Student: The target is the UPF0250 protein Kkor_0335 from Kangiellaceae: MTQNYDRDELWQFPCEICFKVMAVNRDGIDMEVAEVVNRHAPNDYSPASKLSRDGNYVSLSFMVVVETKEQVDAMYREVFTVEGVKMTL

The starting binder is a nanobody: EVQLVESGGGLVQPGGSLRLSCAASGFTDDFLYASWVRQAPGKGLEWVATIRYDTGKIDYVDSVKGRFTISRDNAKKSLYLQMNSLRAEDTAVYYCAKLSLGPSARVYRGQGTLVTVSS

Computed backbone of the complex, before any changes:
Amino acid sequence: MTQNYDRDELWQFPCEICFKVMAVNRDGIDMEVAEVVNRHAPNDYSPASKLSRDGNYVSLSFMVVVETKEQVDAMYREVFTVEGVKMTL
Amino acid sequence: EVQLVESGGGLVQPGGSLRLSCAASGFTDDFLYASWVRQAPGKGLEWVATIRYDTGKIDYVDSVKGRFTISRDNAKKSLYLQMNSLRAEDTAVYYCAKLSLGPSARVYRGQGTLVTVSS
């Protein structure tokens, strides 16, 4: 590796990230995940969503401007408090 | 520096078993969670299983419950997926993914390992 993977790099804030979440496809999942994102990076972000082939899961993608490392860490930690979130990408 | 490597895939008959491994090296920080995802030929990514390192909670997609077991070895920083009672629909490239909260919080993913379930 490189390995299978980009090496860690220092954040230069502010920056834009793609925050992607895989979750159960249920009513309100997009709004509940968006609430976590908007709470930590205050704005009116809404996700682009993509259903799994069977429709049971959804991928939610946000293009988020972040100003601190703490915002990034908080979003990653707290998104798992939303019922139905299975992983981030 | 940072590396995730999947292994253990192969060709197996329906009803058979395989054990996948994901070895992590070069990480200095703890992981928050680890997951297995898979991609069948011509299909999108499907979440398979997650283990939370902070709580120990384990969750599986319904289609694999009772057949697959996710586990970890913290000392080796390794993740495993025991796959029993394999079916043709389990055919896919399997990837491990881990979230590390280091200086640049990020989800890391390996290259994948192919599992083919065929008669």
């Amino acid at each position: 590796m490189t390995q299978n993977y980009d090496r860690d790099e220092l954040w230069q804030f502010p920056c834009e990230i793609c925050f992607k979440v895989m979750a159960v496809n249920r009513d309100g999942i997009d709004m509940e995940v968006a609430e976590v994102v908007n709470r930590h990076a205050p704005n009116d972000y809404s996700p682009a969503s993509k259903l799994s082939r069977d429709g049971n899961y959804v991928s939610l993608s946000f293009m988020v401007v972040v100003e601190t490392k703490e915002q990034v860490d908080a979003m990653y930690r707290e998104v798992f408090t939303v019922e139905g979130v299975k992983m981030t990408l | 520096e940072v590396q995730l490597v999947e292994s253990g895939g192969g060709l197996v008959q329906p009803g058979g078993s395989l054990r996948l491994s994901c070895a992590a090296s070069g990480f200095t920080d703890d992981f928050l969670y680890a997951s297995w995802v898979r991609q069948a030929p011509g299909k999108g990514l499907e979440w398979v299983a997650t283990i939370r390192y902070d709580t120990g909670k384990i969750d599986y997609v319904d289609s694999v419950k009772g057949r697959f077991t996710i586990s970890r070895d913290n000392a080796k920083k390794s993740l495993y997926l025991q796959m029993n009672s394999l079916r043709a629909e389990d055919t896919a490239v399997y990837y491990c993914a881990k979230l590390s909260l280091g200086p640049s919080a990020r989800v890391y993913r390996g290259q994948g390992t192919l599992v083919t379930v065929s008669s």

What is the site like?

Tutor: It spans a helical face with the target's K69, Y76, R77 and F80, a strand carrying K86, M87 and T88, and the N-terminal loop. Numbering is sequential along each chain, with no antibody scheme. The structures are predicted, and every change in binding is computed from them rather than measured.

Student: The first design swaps S to M at position 104. Does it bind more tightly than the starting nanobody?

Tutor: No, it is predicted to bind about as tightly, so S104 stays. This CDR3 serine hydrogen-bonds to the backbone of the target's E9. Methionine lies against the target's W11 instead, and the pose shifts. The nonpolar contact may roughly repay the lost bond.

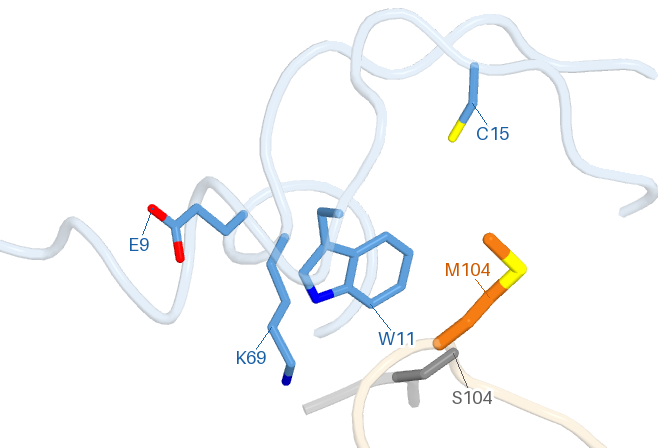
S to M at position 104, with the old side chain gray, the new one orange, and the target's E9, W11 and K69 blue. These views use one predicted model apiece and draw its polar contacts as dashes; only those that persist from model to model count as bonds in the text.

Student: Describe how a design with P to W at position 103 and V to L at position 107 binds, compared with the start.

Tutor: It is predicted to bind more weakly, and is dropped. In CDR3, P103 only grazes the target's W11 and K69, while V107 sits against its Y76, T88 and L89. Either larger side chain might crowd the interface, but the variant has no reliable pose to show a cause.

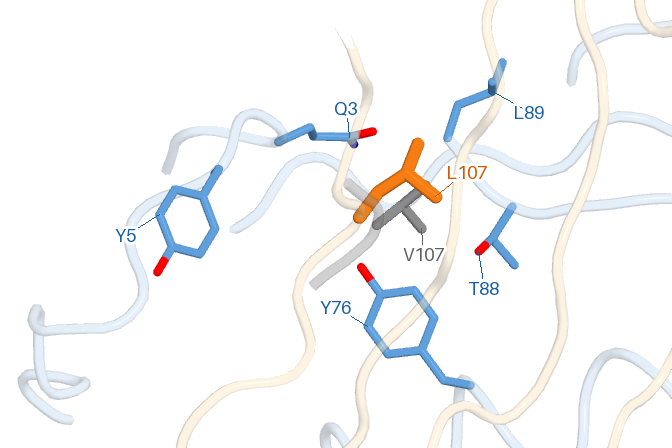
V to L at position 107, with the target's Y76, T88 and L89.

Student: How does D to Y at position 59 fare?

Tutor: Far worse than the start, by prediction. D59 in CDR2 forms a salt bridge with the target's K86, and the variant cannot be placed with confidence. Tyrosine is bulky and uncharged, so losing that pairing is a plausible cause. D59 stays.

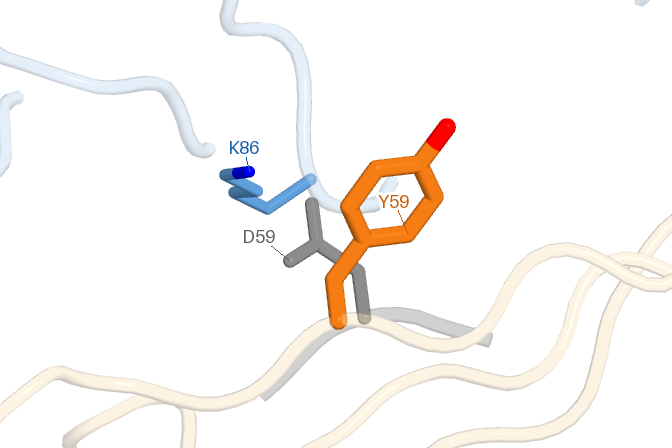
D to Y at position 59, with the target's K86.

Student: Does Y to N at position 108 make binding tighter?

Tutor: No, modelled binding is about the same, and the swap is not kept. Y108 in CDR3 rests on the target's Y5, whereas asparagine just brushes its D6. The binder's S104 also loses its bond to the target's E9, apparently at little cost.

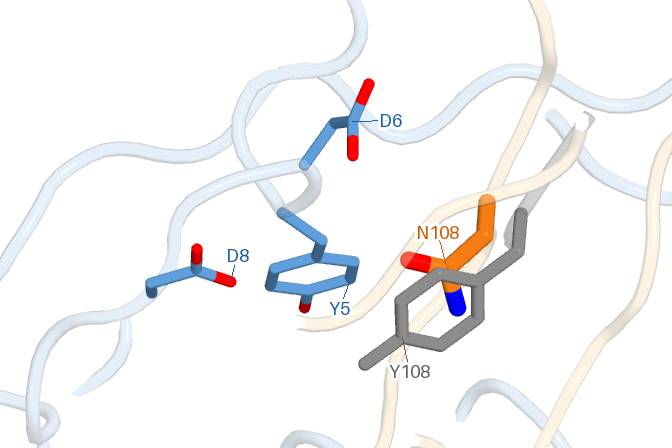
Y to N at position 108, with the target's Y5, D6 and D8.

Student: Describe binding with Y to M at position 108.

Tutor: It is expected to bind much as the start does, so tyrosine remains. Methionine finds no lasting contact and S104 again loses its bond, while the binder's R106 gains contact with the target's W11. Both swaps at 108 suggest that its ring is dispensable in this setting.

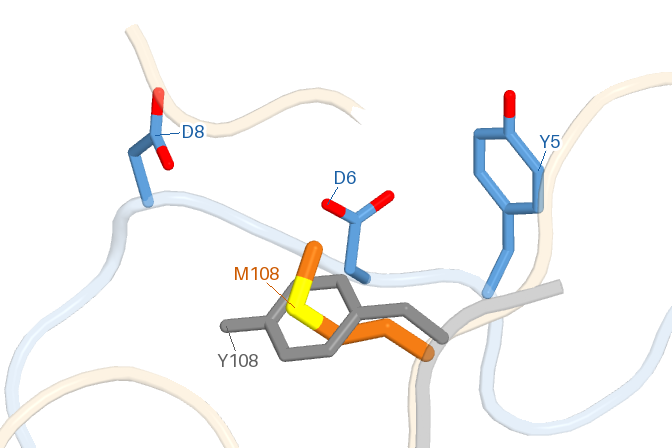
Y to M at position 108, with the target's Y5, D6 and D8.

Student: How do A to P at position 105 and V to T at position 107 fare together?

Tutor: Far better in the predictions, making this the best design so far. In CDR3, alanine only skims the target, but proline nestles against the target's W11, K69, V72 and Y76. Threonine gives up valine's contact with Y76, keeps those with the target's T88 and L89, and adds hydrogen bonds to the side chain and backbone of T88. The binder's L101 now reaches Y76 too.

Proline may stiffen the loop while filling a nonpolar patch, and threonine offers a hydroxyl on a valine-like shape. Neither can be credited alone.

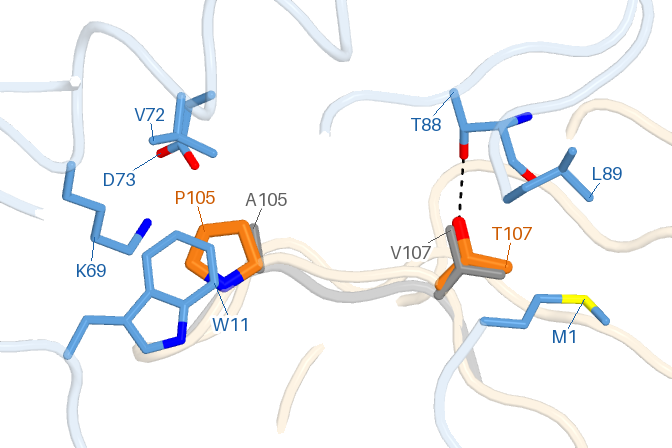
A to P at position 105 and V to T at position 107, with the target's W11, K69, V72, T88 and L89.

Student: Does adding R to K at position 52 and S to N at position 104 give tighter binding than the best design so far?

Tutor: Yes, predicted binding is tighter, and both swaps carry forward. In CDR2, lysine lies on the target's F80 as arginine does. Asparagine keeps serine's contacts with the target's E9 and W11, adding a hydrogen bond to the W11 backbone and contact with L10. Its amide can both donate and accept hydrogen bonds, which may suit exposed loop backbone.

Elsewhere, the binder's E46 forms a salt bridge with the target's R53, its R109 gains a backbone hydrogen bond to the target's Y5, and its P105 leaves the target's Y76. Each swap's share is unknown.

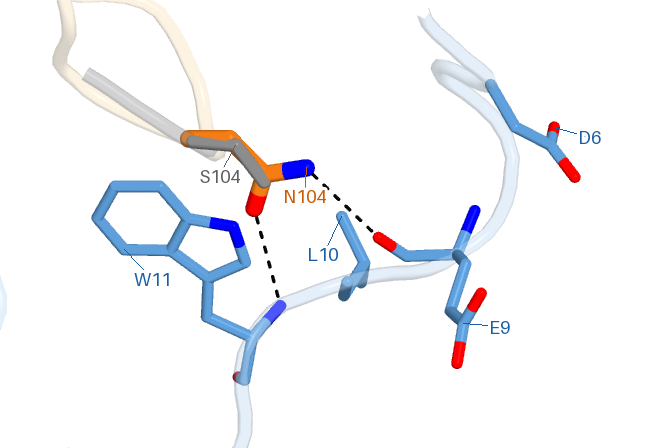
S to N at position 104, with the target's E9, L10 and W11.

Student: Describe binding with G to Y at position 26 and L to I at position 32.

Tutor: It is computed to be far weaker than for the best design so far, so both CDR1 swaps are dropped. Position 26 has no stable target contact either way, and isoleucine loses leucine's contact with the target's R77. Several contacts with the target's N-terminal loop also go, although the binder's P105 regains Y76. Replacing flexible glycine or moving the side chain's branch point might reshape CDR1.

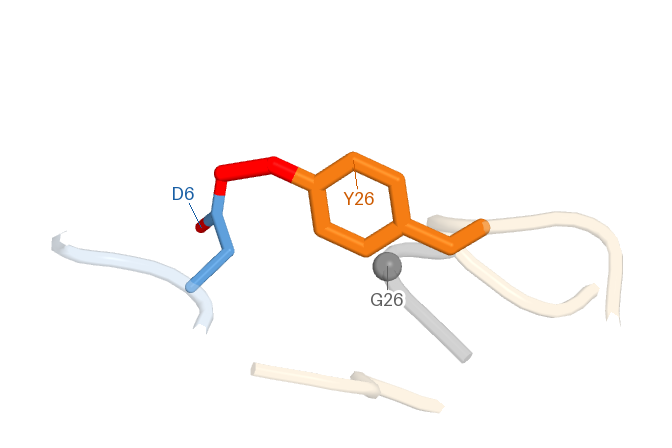
G to Y at position 26, with the target's D6.

Student: How does a design with L to T at position 101 and P to W at position 105 fare?

Tutor: Far worse, by prediction, and it is set aside. L101 in CDR3 lies along the target's D73, Y76 and R77, with a backbone hydrogen bond to its K69. Threonine holds none of these. Tryptophan takes over that helical patch and hydrogen-bonds to D73, but abandons proline's partners. The binder's G102 and N104 lose their hydrogen bonds while T107 gains one, suggesting a rearranged loop.

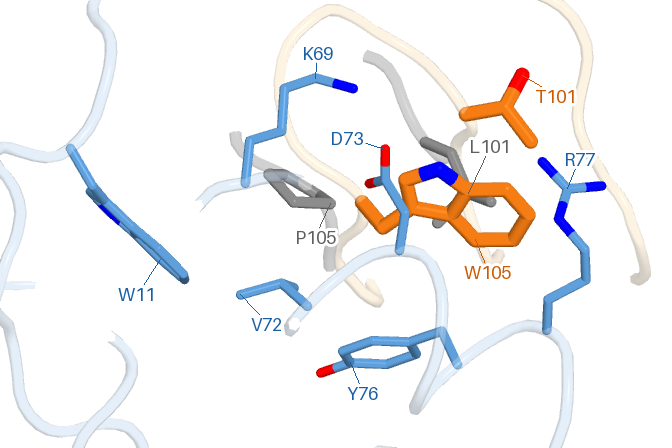
L to T at position 101 and P to W at position 105, with the target's W11, K69, D73, Y76 and R77.

Student: Do G to F at position 26 and L to Q at position 32 tighten binding?

Tutor: No, modelled binding is far weaker, and neither is kept. Phenylalanine finds no steady partner, and polar glutamine loses the target's R77. The binder's L101 also loses its hold on the target's K69 and D73, though framework L45 gains the target's L89. Again, either CDR1 swap could be responsible.

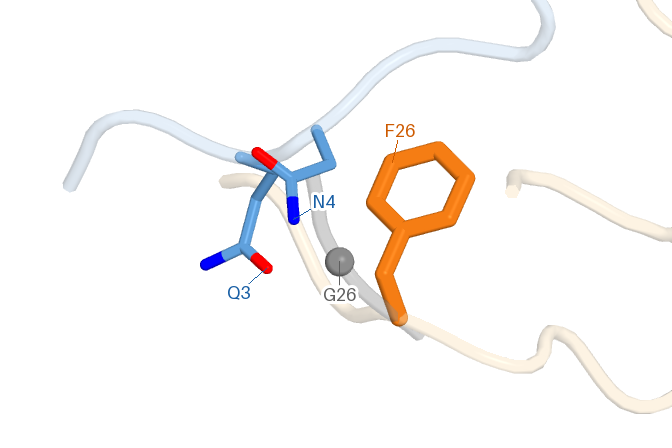
G to F at position 26, with the target's Q3 and N4.

Student: Describe how the design with P to A at position 103 binds.

Tutor: It is predicted to bind about as the best design so far does, so proline stays. This CDR3 proline touches the target's L10, while alanine only grazes L10 and K69. That contact seems to contribute little.

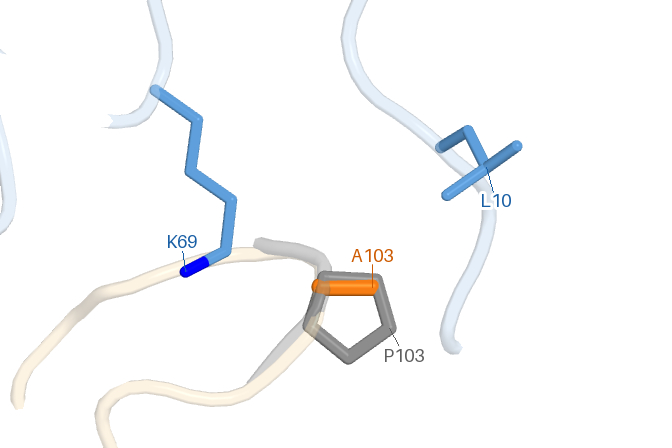
P to A at position 103, with the target's L10 and K69.

Student: Briefly, how does R to W at position 106 fare?

Tutor: Worse in the model, so arginine remains. R106 in CDR3 lies against the target's Y5 and W11. Tryptophan keeps W11 but trades Y5 for Q3, and the binder's Y108 and R109 lose Y5 as well. A long, flexible side chain may fit this target loop better than a broad ring.

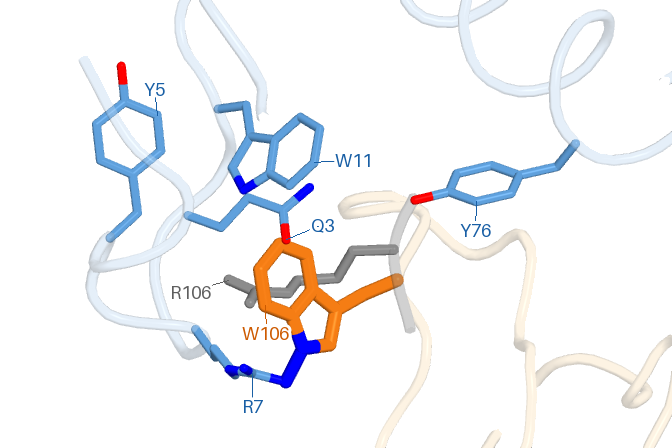
R to W at position 106, with the target's Q3, Y5 and W11.

Student: Does L to Y at position 101 bind more tightly than the best design so far?

Tutor: No, it is expected to bind far less tightly, and is dropped. Leucine fits against the target's D73, Y76 and R77. Tyrosine may be too long or rigid there, but without a trustworthy pose that remains a guess.

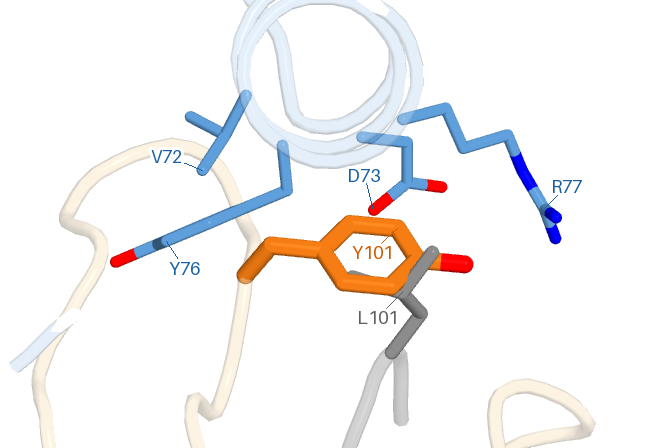
L to Y at position 101, laid onto the earlier design's pose, with the target's D73, Y76 and R77.

Student: Describe binding with G to K at position 26 and L to F at position 101.

Tutor: Predicted binding is far weaker, so neither carries forward. Lysine makes no lasting contact. Phenylalanine still covers the target's D73, Y76 and R77, but the backbone bond to K69 disappears, as do some contacts with the target's N-terminal loop. The ring may displace CDR3, though losing the glycine could also matter.

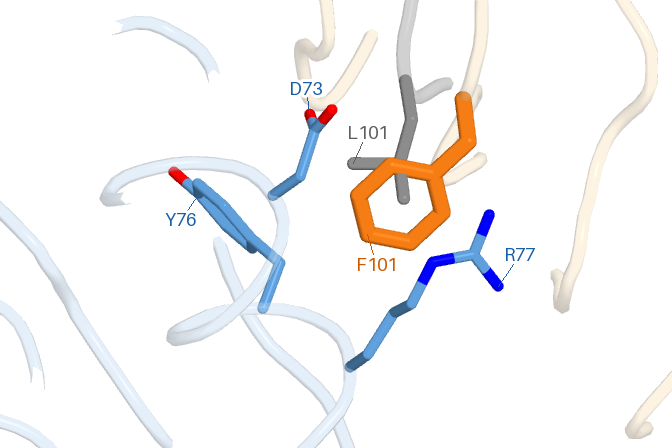
L to F at position 101, with the target's D73, Y76 and R77.

Student: How does Y to A at position 33 fare?

Tutor: Better, by prediction, and it becomes the best design so far. Y33 in CDR1 touches the target's F80, M87 and T88 and hydrogen-bonds to T88. Alanine keeps only F80, and the binder's K43 comes near the target's similarly charged R53. These contacts do not explain the gain; perhaps removing the ring relieves crowding.

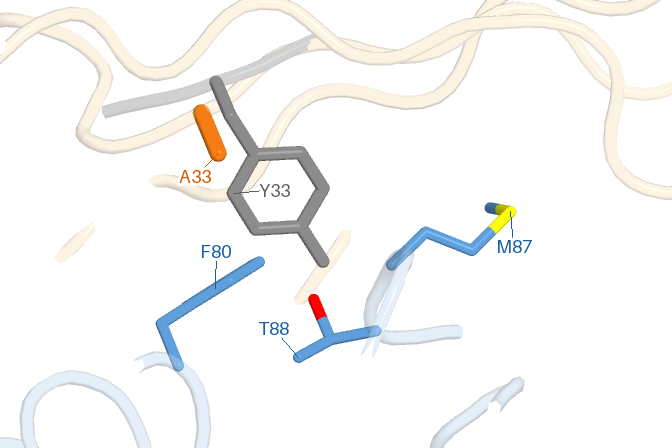
Y to A at position 33, with the target's F80, M87 and T88.

Student: Do K to R at position 52 and T to A at position 107 give tighter binding than that?

Tutor: No, computed binding is weaker, and both are dropped. Either residue at 52 rests on the target's F80. Alanine keeps the target's L89 but loses threonine's packing and hydrogen bond with T88. CDR3's backbone bonds to the helix also shift, and the binder's L32 leaves the target's R77. The missing hydroxyl is a plausible cause, but it is not isolated.

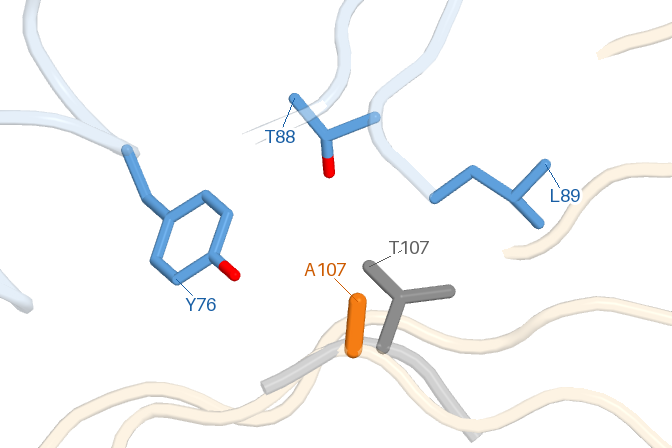
T to A at position 107, with the target's Y76, T88 and L89.

Student: Which design is best overall?

Tutor: The one combining Y to A at position 33, R to K at position 52, S to N at position 104, A to P at position 105 and V to T at position 107. It is predicted to bind far better than the start, with a confidently modelled interface.

Its sequence is: EVQLVESGGGLVQPGGSLRLSCAASGFTDDFLAASWVRQAPGKGLEWVATIKYDTGKIDYVDSVKGRFTISRDNAKKSLYLQMNSLRAEDTAVYYCAKLSLGPNPRTYRGQGTLVTVSS

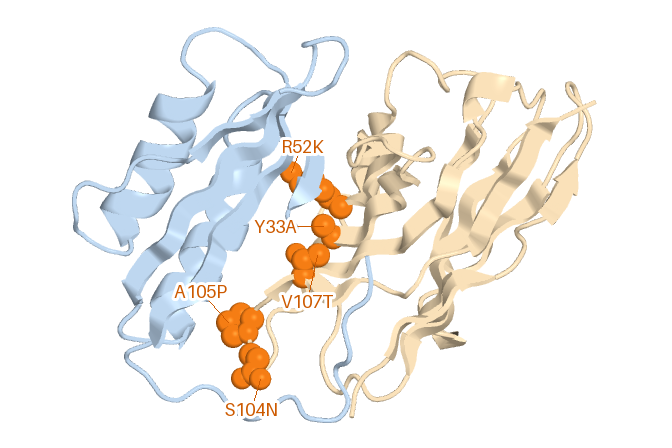
The whole final complex, with the target pale blue, the binder pale orange, and side chains that differ from the start as orange spheres.

Student: What does this target want from a binder?

Tutor: The predictions favor a CDR3 that bridges the target's helix, N-terminal loop and strand. That means leucine at 101 against the helix, an amide at 104 for the loop backbone, compact proline at 105 beside the target's W11 and V72, arginine at 106 along its Y5, and a small hydroxyl-bearing residue at 107 for its T88. The support for N104, P105 and T107 comes from paired swaps.

Outside CDR3, they favor a small residue at 33 and a negative charge at 59 facing the target's K86. The binder's W47 covers the target's M22, Y57, K86 and M87, though no swap tests it. Position 103 tolerates alanine, and 108 tolerates asparagine or methionine in the starting design.

The predictions argue against aromatic rings at 59, 101 and 106, and against changing G26 and L32 together, or L101 and P105 together. As position 33 shows, a side chain with more contacts need not give better predicted binding.